# Designing a minibinder against the Quesadillavirus minor tail protein

Target, the Quesadillavirus minor tail protein (possibly one domain of it): MTTYGLQFEQLQDPNDPESWATVTAPFQTVEAATAAQNYYASYFGDSARNFQVVSAPDPDWFDWNAGDPEDDATFSFGWSYTAPVYPYTVPMTYFTQVSPAIDFEQMQAGWAEDQAKPEEERAPDLKRIYAAKVVWQPVEATPGQ

Starting binder: MKPPFSKENKGEFSKEDLIEIKEEIVRTADTPLTKQDLFEILEFPVDQLLKFTGGTNREEQLKRVSEILQ

The two are predicted to dock like this:
Amino acid sequence: MTTYGLQFEQLQDPNDPESWATVTAPFQTVEAATAAQNYYASYFGDSARNFQVVSAPDPDWFDWNAGDPEDDATFSFGWSYTAPVYPYTVPMTYFTQVSPAIDFEQMQAGWAEDQAKPEEERAPDLKRIYAAKVVWQPVEATPGQ
Amino acid sequence: MKPPFSKENKGEFSKEDLIEIKEEIVRTADTPLTKQDLFEILEFPVDQLLKFTGGTNREEQLKRVSEILQ
């Protein structure tokens, strides 16, 4: 019922000091988001800042193949794909909530690159998905205290 | 200020790279993490690598993540 995330500001172009944008990486658990914060803060150094663990109701994802969204400012975008996790494959959904225009362009570029591959090399279950704009809220007190 | 990726990167993480990243994540975590947790934490650095290098091998990279999490 609840999706968690780690929200932070990230430099989108290492050569442009004005390219900061807000990014949200989604997680199924608060524990994962907290662990991600520890690692990402160390890994990105000065390229990431203002980390906050957030939550939202699970989005209702729709297949983008039903029609192109006309207004990316009112949507959150993501991927639906099958990733192998030993010993079996599980469906995964990934999205980044940056500015809507950035997410939309990244999604379109990634799709175009995958579609340009020979059919046998394409991701077999990769789909573009969208949902009503995800509204993130700060996480209340951690359940595990 | 410093980009997270160097010019030596060829648009992919090796299994050895991913193991080092995973071990650092586990070392700095305050709680035990599931394989799903680790997969989700590793997914973002993979996407960042691909974004900065123009790479297109996302599925292959995520398969490597899955393999090292066994």

Every structure and outcome here is a computed prediction, not a laboratory measurement.

## Step 1: Gln36Met and Lys51Met

Problem: Binder Gln36 grazes target Gln28 and Met92, and binder Lys51 hydrogen-bonds to target Gln12. What happens when both become methionine?

Solution: The variant ranks far lower than the start and has no reliable pose. Methionine cannot replicate lysine's hydrogen bond, which may contribute.

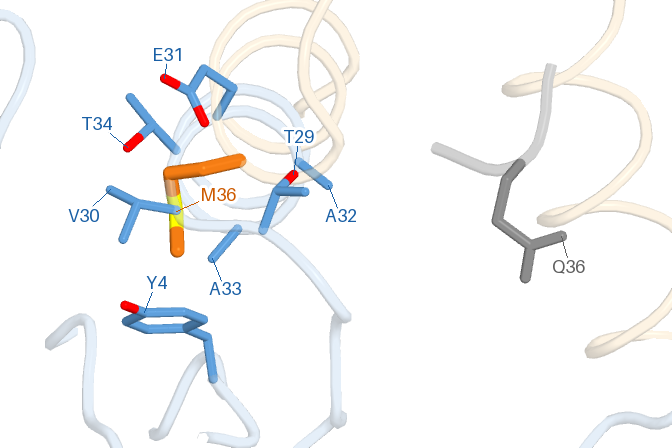
Gln36Met overlaid on the earlier pose, with the old side chain gray, the new orange, and target residues including Thr29 and Ala32 blue. The close-ups each come from a single predicted structure, whose polar contacts are dashed; the text counts only contacts that most of the models share.

## Step 2: Ile21Thr and Leu33Phe

Problem: Binder Ile21 rests against target Tyr39, and binder Leu33 against target Ala35. How do these replacements fare?

Solution: Predicted binding is much worse, and the binder's placement is uncertain. Threonine may offer too little nonpolar surface, or phenylalanine too much bulk.

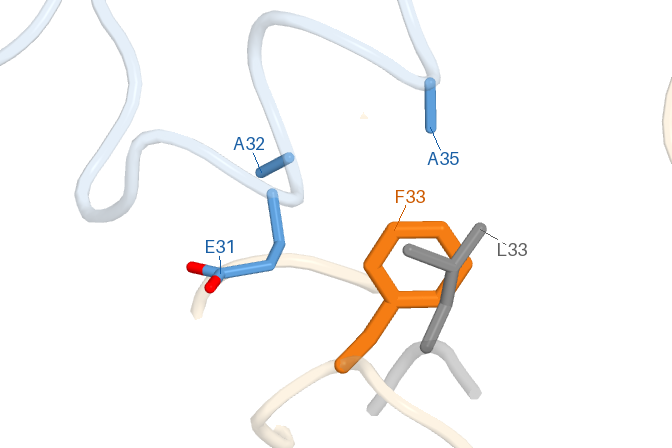
Leu33Phe beside target Glu31, Ala32 and Ala35.

## Step 3: Leu33Phe and Gln36Arg

Problem: Binder Leu33 meets target Ala35 from a loop, while binder Gln36 skims target Gln28 and Met92. What do larger residues do?

Solution: The ranking falls steeply. No dependable pose emerges to show which replacement is responsible.

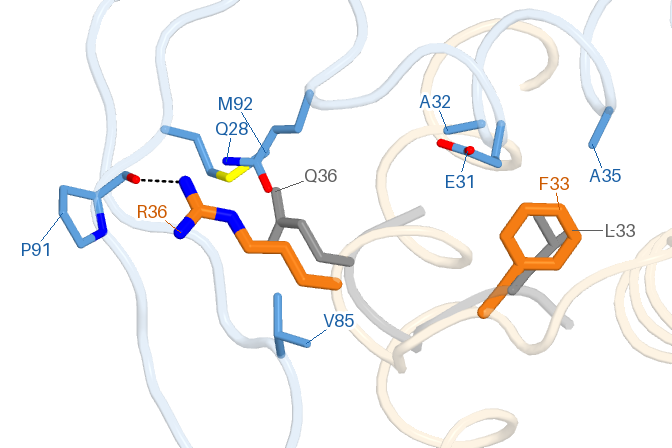
Gln36Arg and Leu33Phe near target Gln28, Ala35 and Met92.

## Step 4: Phe44Arg and Lys63His

Problem: Binder Phe44, in helix 2, nestles among target Phe8, Val23, Ala25, Tyr40 and Phe44. Binder Lys63 brushes target Pro84. What follows from replacing both?

Solution: This design ranks far lower. Arg44 still touches target Phe8 and Tyr40 and hydrogen-bonds to Gln10, but loses the other packing. A charge probably suits this nonpolar patch poorly. His63 remains peripheral.

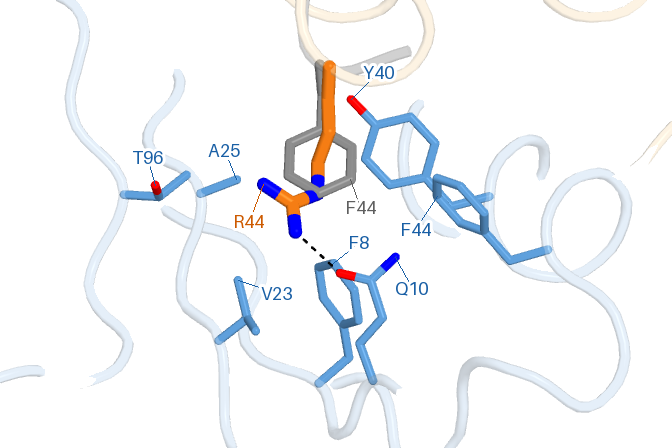
Phe44Arg among target Phe8, Gln10, Tyr40 and Phe44.

## Step 5: Glu40Gln and Phe52Ile

Problem: Binder Glu40 lies against target Phe27 and Gln28, hydrogen-bonding to the latter's backbone. Binder Phe52 touches target Pro14. How does the variant compare?

Solution: It is predicted to bind far worse. Gln40 touches target Phe27 and Met92 without that bond, and Ile52 finds no stable partner. Hydrogen bonds to target Thr29 and Asn38 also vanish, suggesting wider loosening.

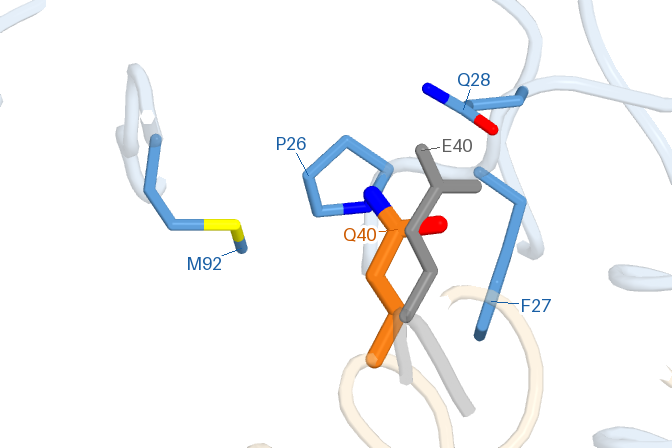
Glu40Gln with target Phe27, Gln28 and Met92.

## Step 6: Gln36Val and Phe39Tyr

Problem: In helix 2, binder Gln36 scarcely reaches target Gln28 and Met92, while binder Phe39 covers target Ala83, Val85 and Met92. What do these replacements bring?

Solution: The variant ranks higher and becomes the working design. Val36 contacts target Val90, and binder Tyr39 keeps the ring's packing while adding contact and a hydrogen bond with target Tyr81. Either could explain the gain.

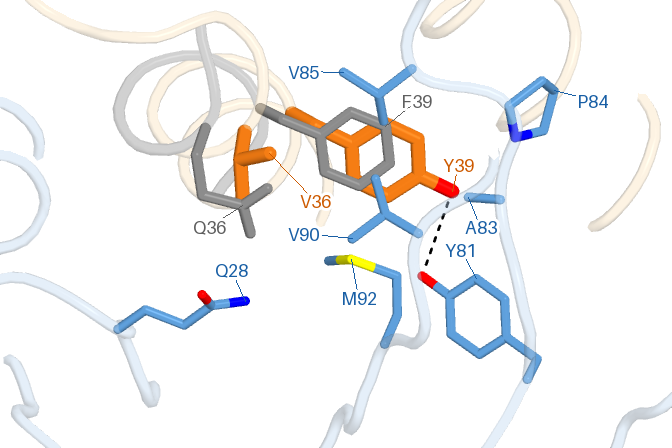
Phe39Tyr and Gln36Val with target Tyr81, Val85, Val90 and Met92.

## Step 7: Pro4Leu and Glu24Leu

Problem: Binder Pro4 sits against target Tyr43 and Phe44, and binder Glu24 against target Tyr39. How does leucine fare at both?

Solution: The result ranks far below the working design. Leu4 keeps both partners and adds a backbone hydrogen bond to target Tyr43, but Leu24 hardly reaches target Tyr39. Lost bonds to target Asn38 and Tyr81 may outweigh the gains.

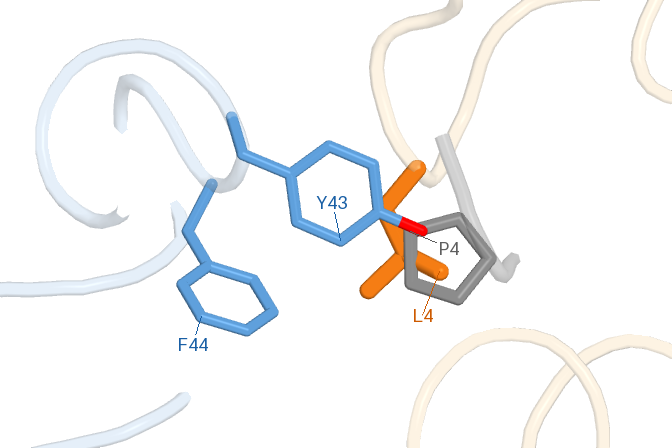
Pro4Leu beside target Tyr43 and Phe44.

## Step 8: Phe5Leu and Asp47Glu

Problem: Binder Phe5 now touches target Pro14 and Ser47, and binder Asp47 hydrogen-bonds to target Tyr94 and Gln106. What do chemically similar replacements do?

Solution: Predicted binding worsens sharply, with no trustworthy pose. Glutamate's extra length or the missing ring could be responsible.

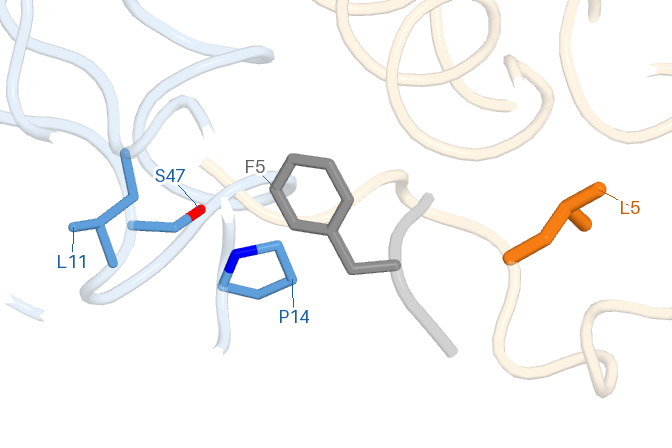
Phe5Leu overlaid on the earlier pose, near target Leu11, Pro14 and Ser47.

## Step 9: Leu33Phe and Glu43Asp

Problem: Binder Leu33 contacts target Ala35, while binder Glu43 hydrogen-bonds to target Tyr81 and leans on Tyr94. Where does this pair of replacements rank?

Solution: It ranks far lower, without a settled pose. Aspartate may be too short. Every variant with Leu33Phe drops sharply, which suggests crowding, though that replacement is never tested alone.

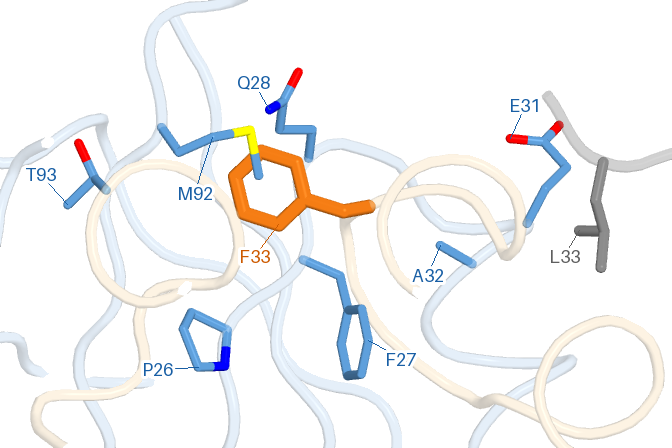
Leu33Phe overlaid on the earlier pose, near target Phe27, Glu31 and Ala32.

## Step 10: Asp30Asn and Pro45Trp

Problem: Binder Asp30 grazes target Asn38, and binder Pro45, in helix 2, touches target Tyr40. What happens on replacing them?

Solution: The variant is predicted to bind better, so both replacements join the working design. Trp45 spreads across target Tyr39, Tyr40, Tyr43 and Phe44, while Asn30 makes no lasting contact. Fitting a large ring into this aromatic cluster plausibly helps, although the two effects are not separated.

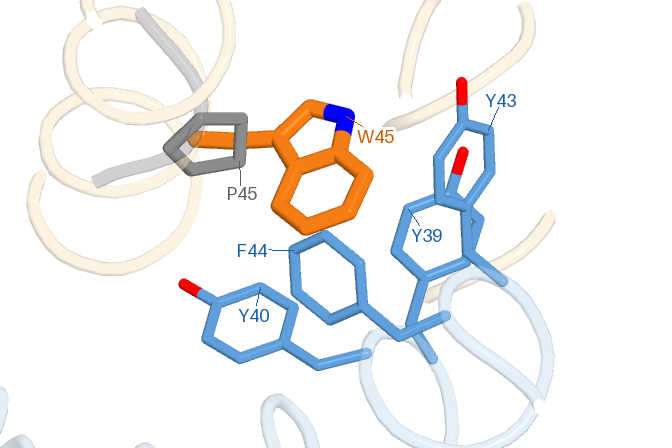
Pro45Trp among target Tyr39, Tyr40, Tyr43 and Phe44.

## Step 11: Ile21Lys and Glu43Val

Problem: Binder Ile21 meets target Tyr39 from helix 1, and binder Glu43 engages target Tyr81 and Tyr94. How do lysine and valine compare?

Solution: Together they rank lower. Lys21 still reaches target Tyr39, but Val43 loses both partners. The missing hydrogen bond to target Tyr81 is a likely cost.

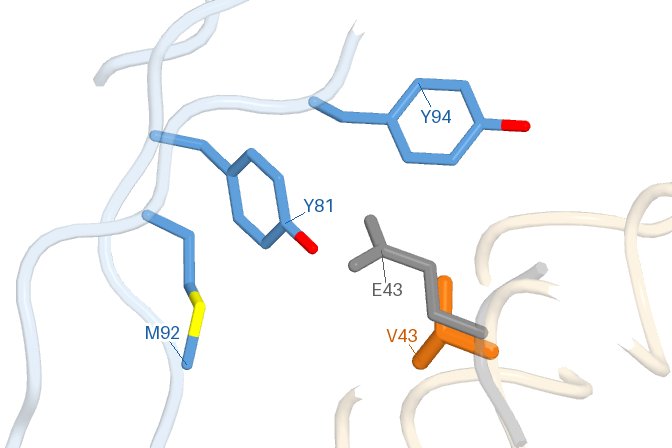
Glu43Val near target Tyr81, Met92 and Tyr94.

## Step 12: Asp37Ile and Gln70Leu

Problem: Binder Asp37 hydrogen-bonds to target Thr29 and touches Ala32, while binder Gln70 rests on target Tyr86. What if both become nonpolar?

Solution: Much worse binding is predicted, and the binder cannot be placed reliably. Isoleucine's side chain cannot bond to target Thr29, which may matter.

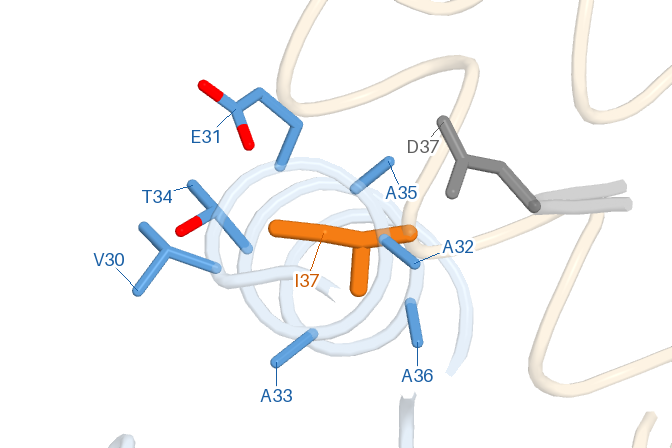
Asp37Ile overlaid on the earlier pose, near target Glu31, Ala32 and Ala35.

## Step 13: Phe5Arg and Phe44Tyr

Problem: Binder Phe5 now holds target Tyr43 through packing and a backbone hydrogen bond. Binder Phe44 contacts target Phe8, Ala25, Tyr40 and Thr96. What does added polarity do?

Solution: The design ranks lower. Arg5 keeps the bond but loses the packing, while Tyr44 keeps the same neighbours. The lost ring or a poorly accommodated hydroxyl could explain it.

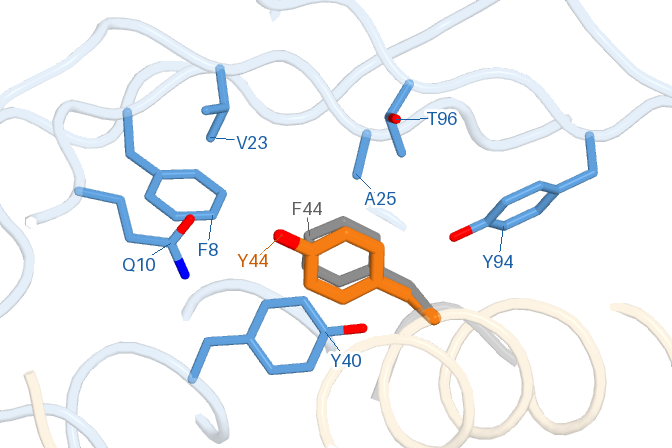
Phe44Tyr among target Phe8, Ala25, Tyr40 and Thr96.

## Step 14: Gln48Ser and Gln70Trp

Problem: Binder Gln48 hydrogen-bonds to target Gln10 and touches target Phe44, while binder Gln70 meets target Tyr86. What if one shrinks and the other grows?

Solution: Predicted binding is far worse. Ser48 preserves both contacts, Trp70 shifts to target Val85, and binder Met1 leaves target Leu11, Asp46 and Ser47. These changes do not clearly explain so large a drop.

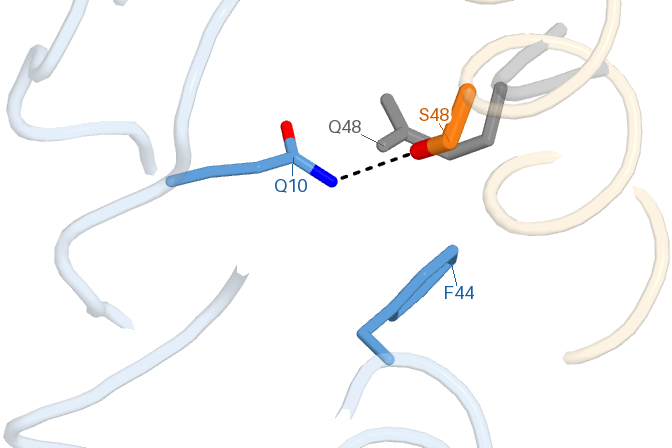
Gln48Ser beside target Gln10 and Phe44.

## Step 15: Phe5Leu and Gln70Arg

Problem: Near opposite ends of the binder, Phe5 contacts target Tyr43 and Gln70 contacts target Tyr86. How do their replacements fare?

Solution: The variant is predicted to bind worse. Arg70 stays on target Tyr86, but Leu5 only brushes target Tyr43 and binder Met1 loses its partners, suggesting a looser N-terminal loop.

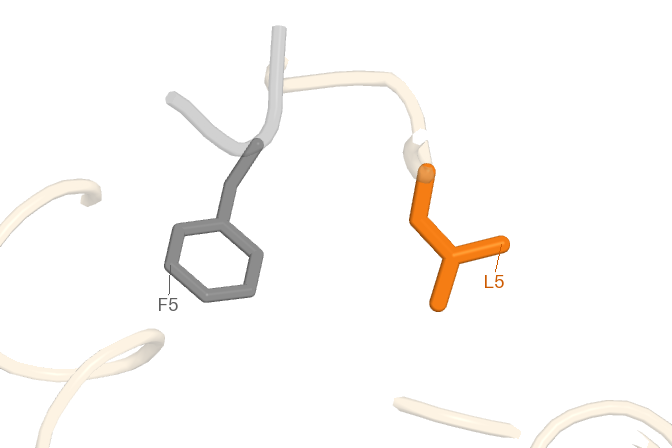
Phe5Leu, with the earlier binder overlaid on the new pose.

## Step 16: Glu8Ser and Lys51Tyr

Problem: Binder Glu8 skims target Tyr43, and binder Lys51 hydrogen-bonds to target Gln10 and Gln12. What is the effect of replacing both?

Solution: The ranking is about level, so the working design stands. Ser8 has no steady partner, while Tyr51 bonds to and lies against target Gln12, perhaps offsetting the lost bond to Gln10.

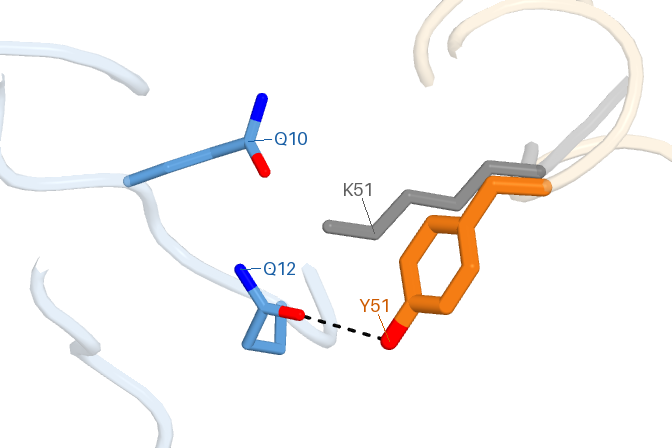
Lys51Tyr beside target Gln10 and Gln12.

## The final design

The best design carries Asp30Asn, Gln36Val, Phe39Tyr and Pro45Trp. It has a confidently modelled interface and is predicted to bind better than the start.

Final sequence: MKPPFSKENKGEFSKEDLIEIKEEIVRTANTPLTKVDLYEILEFWVDQLLKFTGGTNREEQLKRVSEILQ

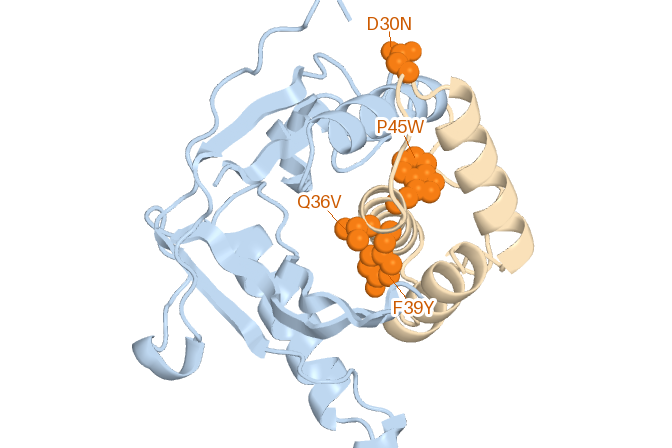
The final complex, with the target pale blue, the binder pale orange and the replaced side chains as orange spheres.

## What this target wants

The predictions favor an interface built on binder helix 2, although paired replacements leave individual contributions uncertain. Its nonpolar core has Phe44 against target Phe8 and Ala25, Ile41 against target Phe27, and Trp45 in the aromatic cluster around target Tyr40. Tyrosine at binder position 39, paired with valine at 36, suits the surface around target Val85 and Met92.

Around this core, the predictions favor side chains that can hydrogen-bond: binder Asp37, Glu40, Glu43, Asp47 and Gln48 pair with target Thr29, Gln28, Tyr81, Tyr94 and Gln10, respectively. Phenylalanine is preferred at binder position 5, while positions 8 and 51 appear more tolerant.

The lower-ranked variants argue against extra bulk at binder position 33, charge or added polarity at 44, polar residues at 21, replacing Gln70, and even conservative changes to the acidic contacts of helix 2.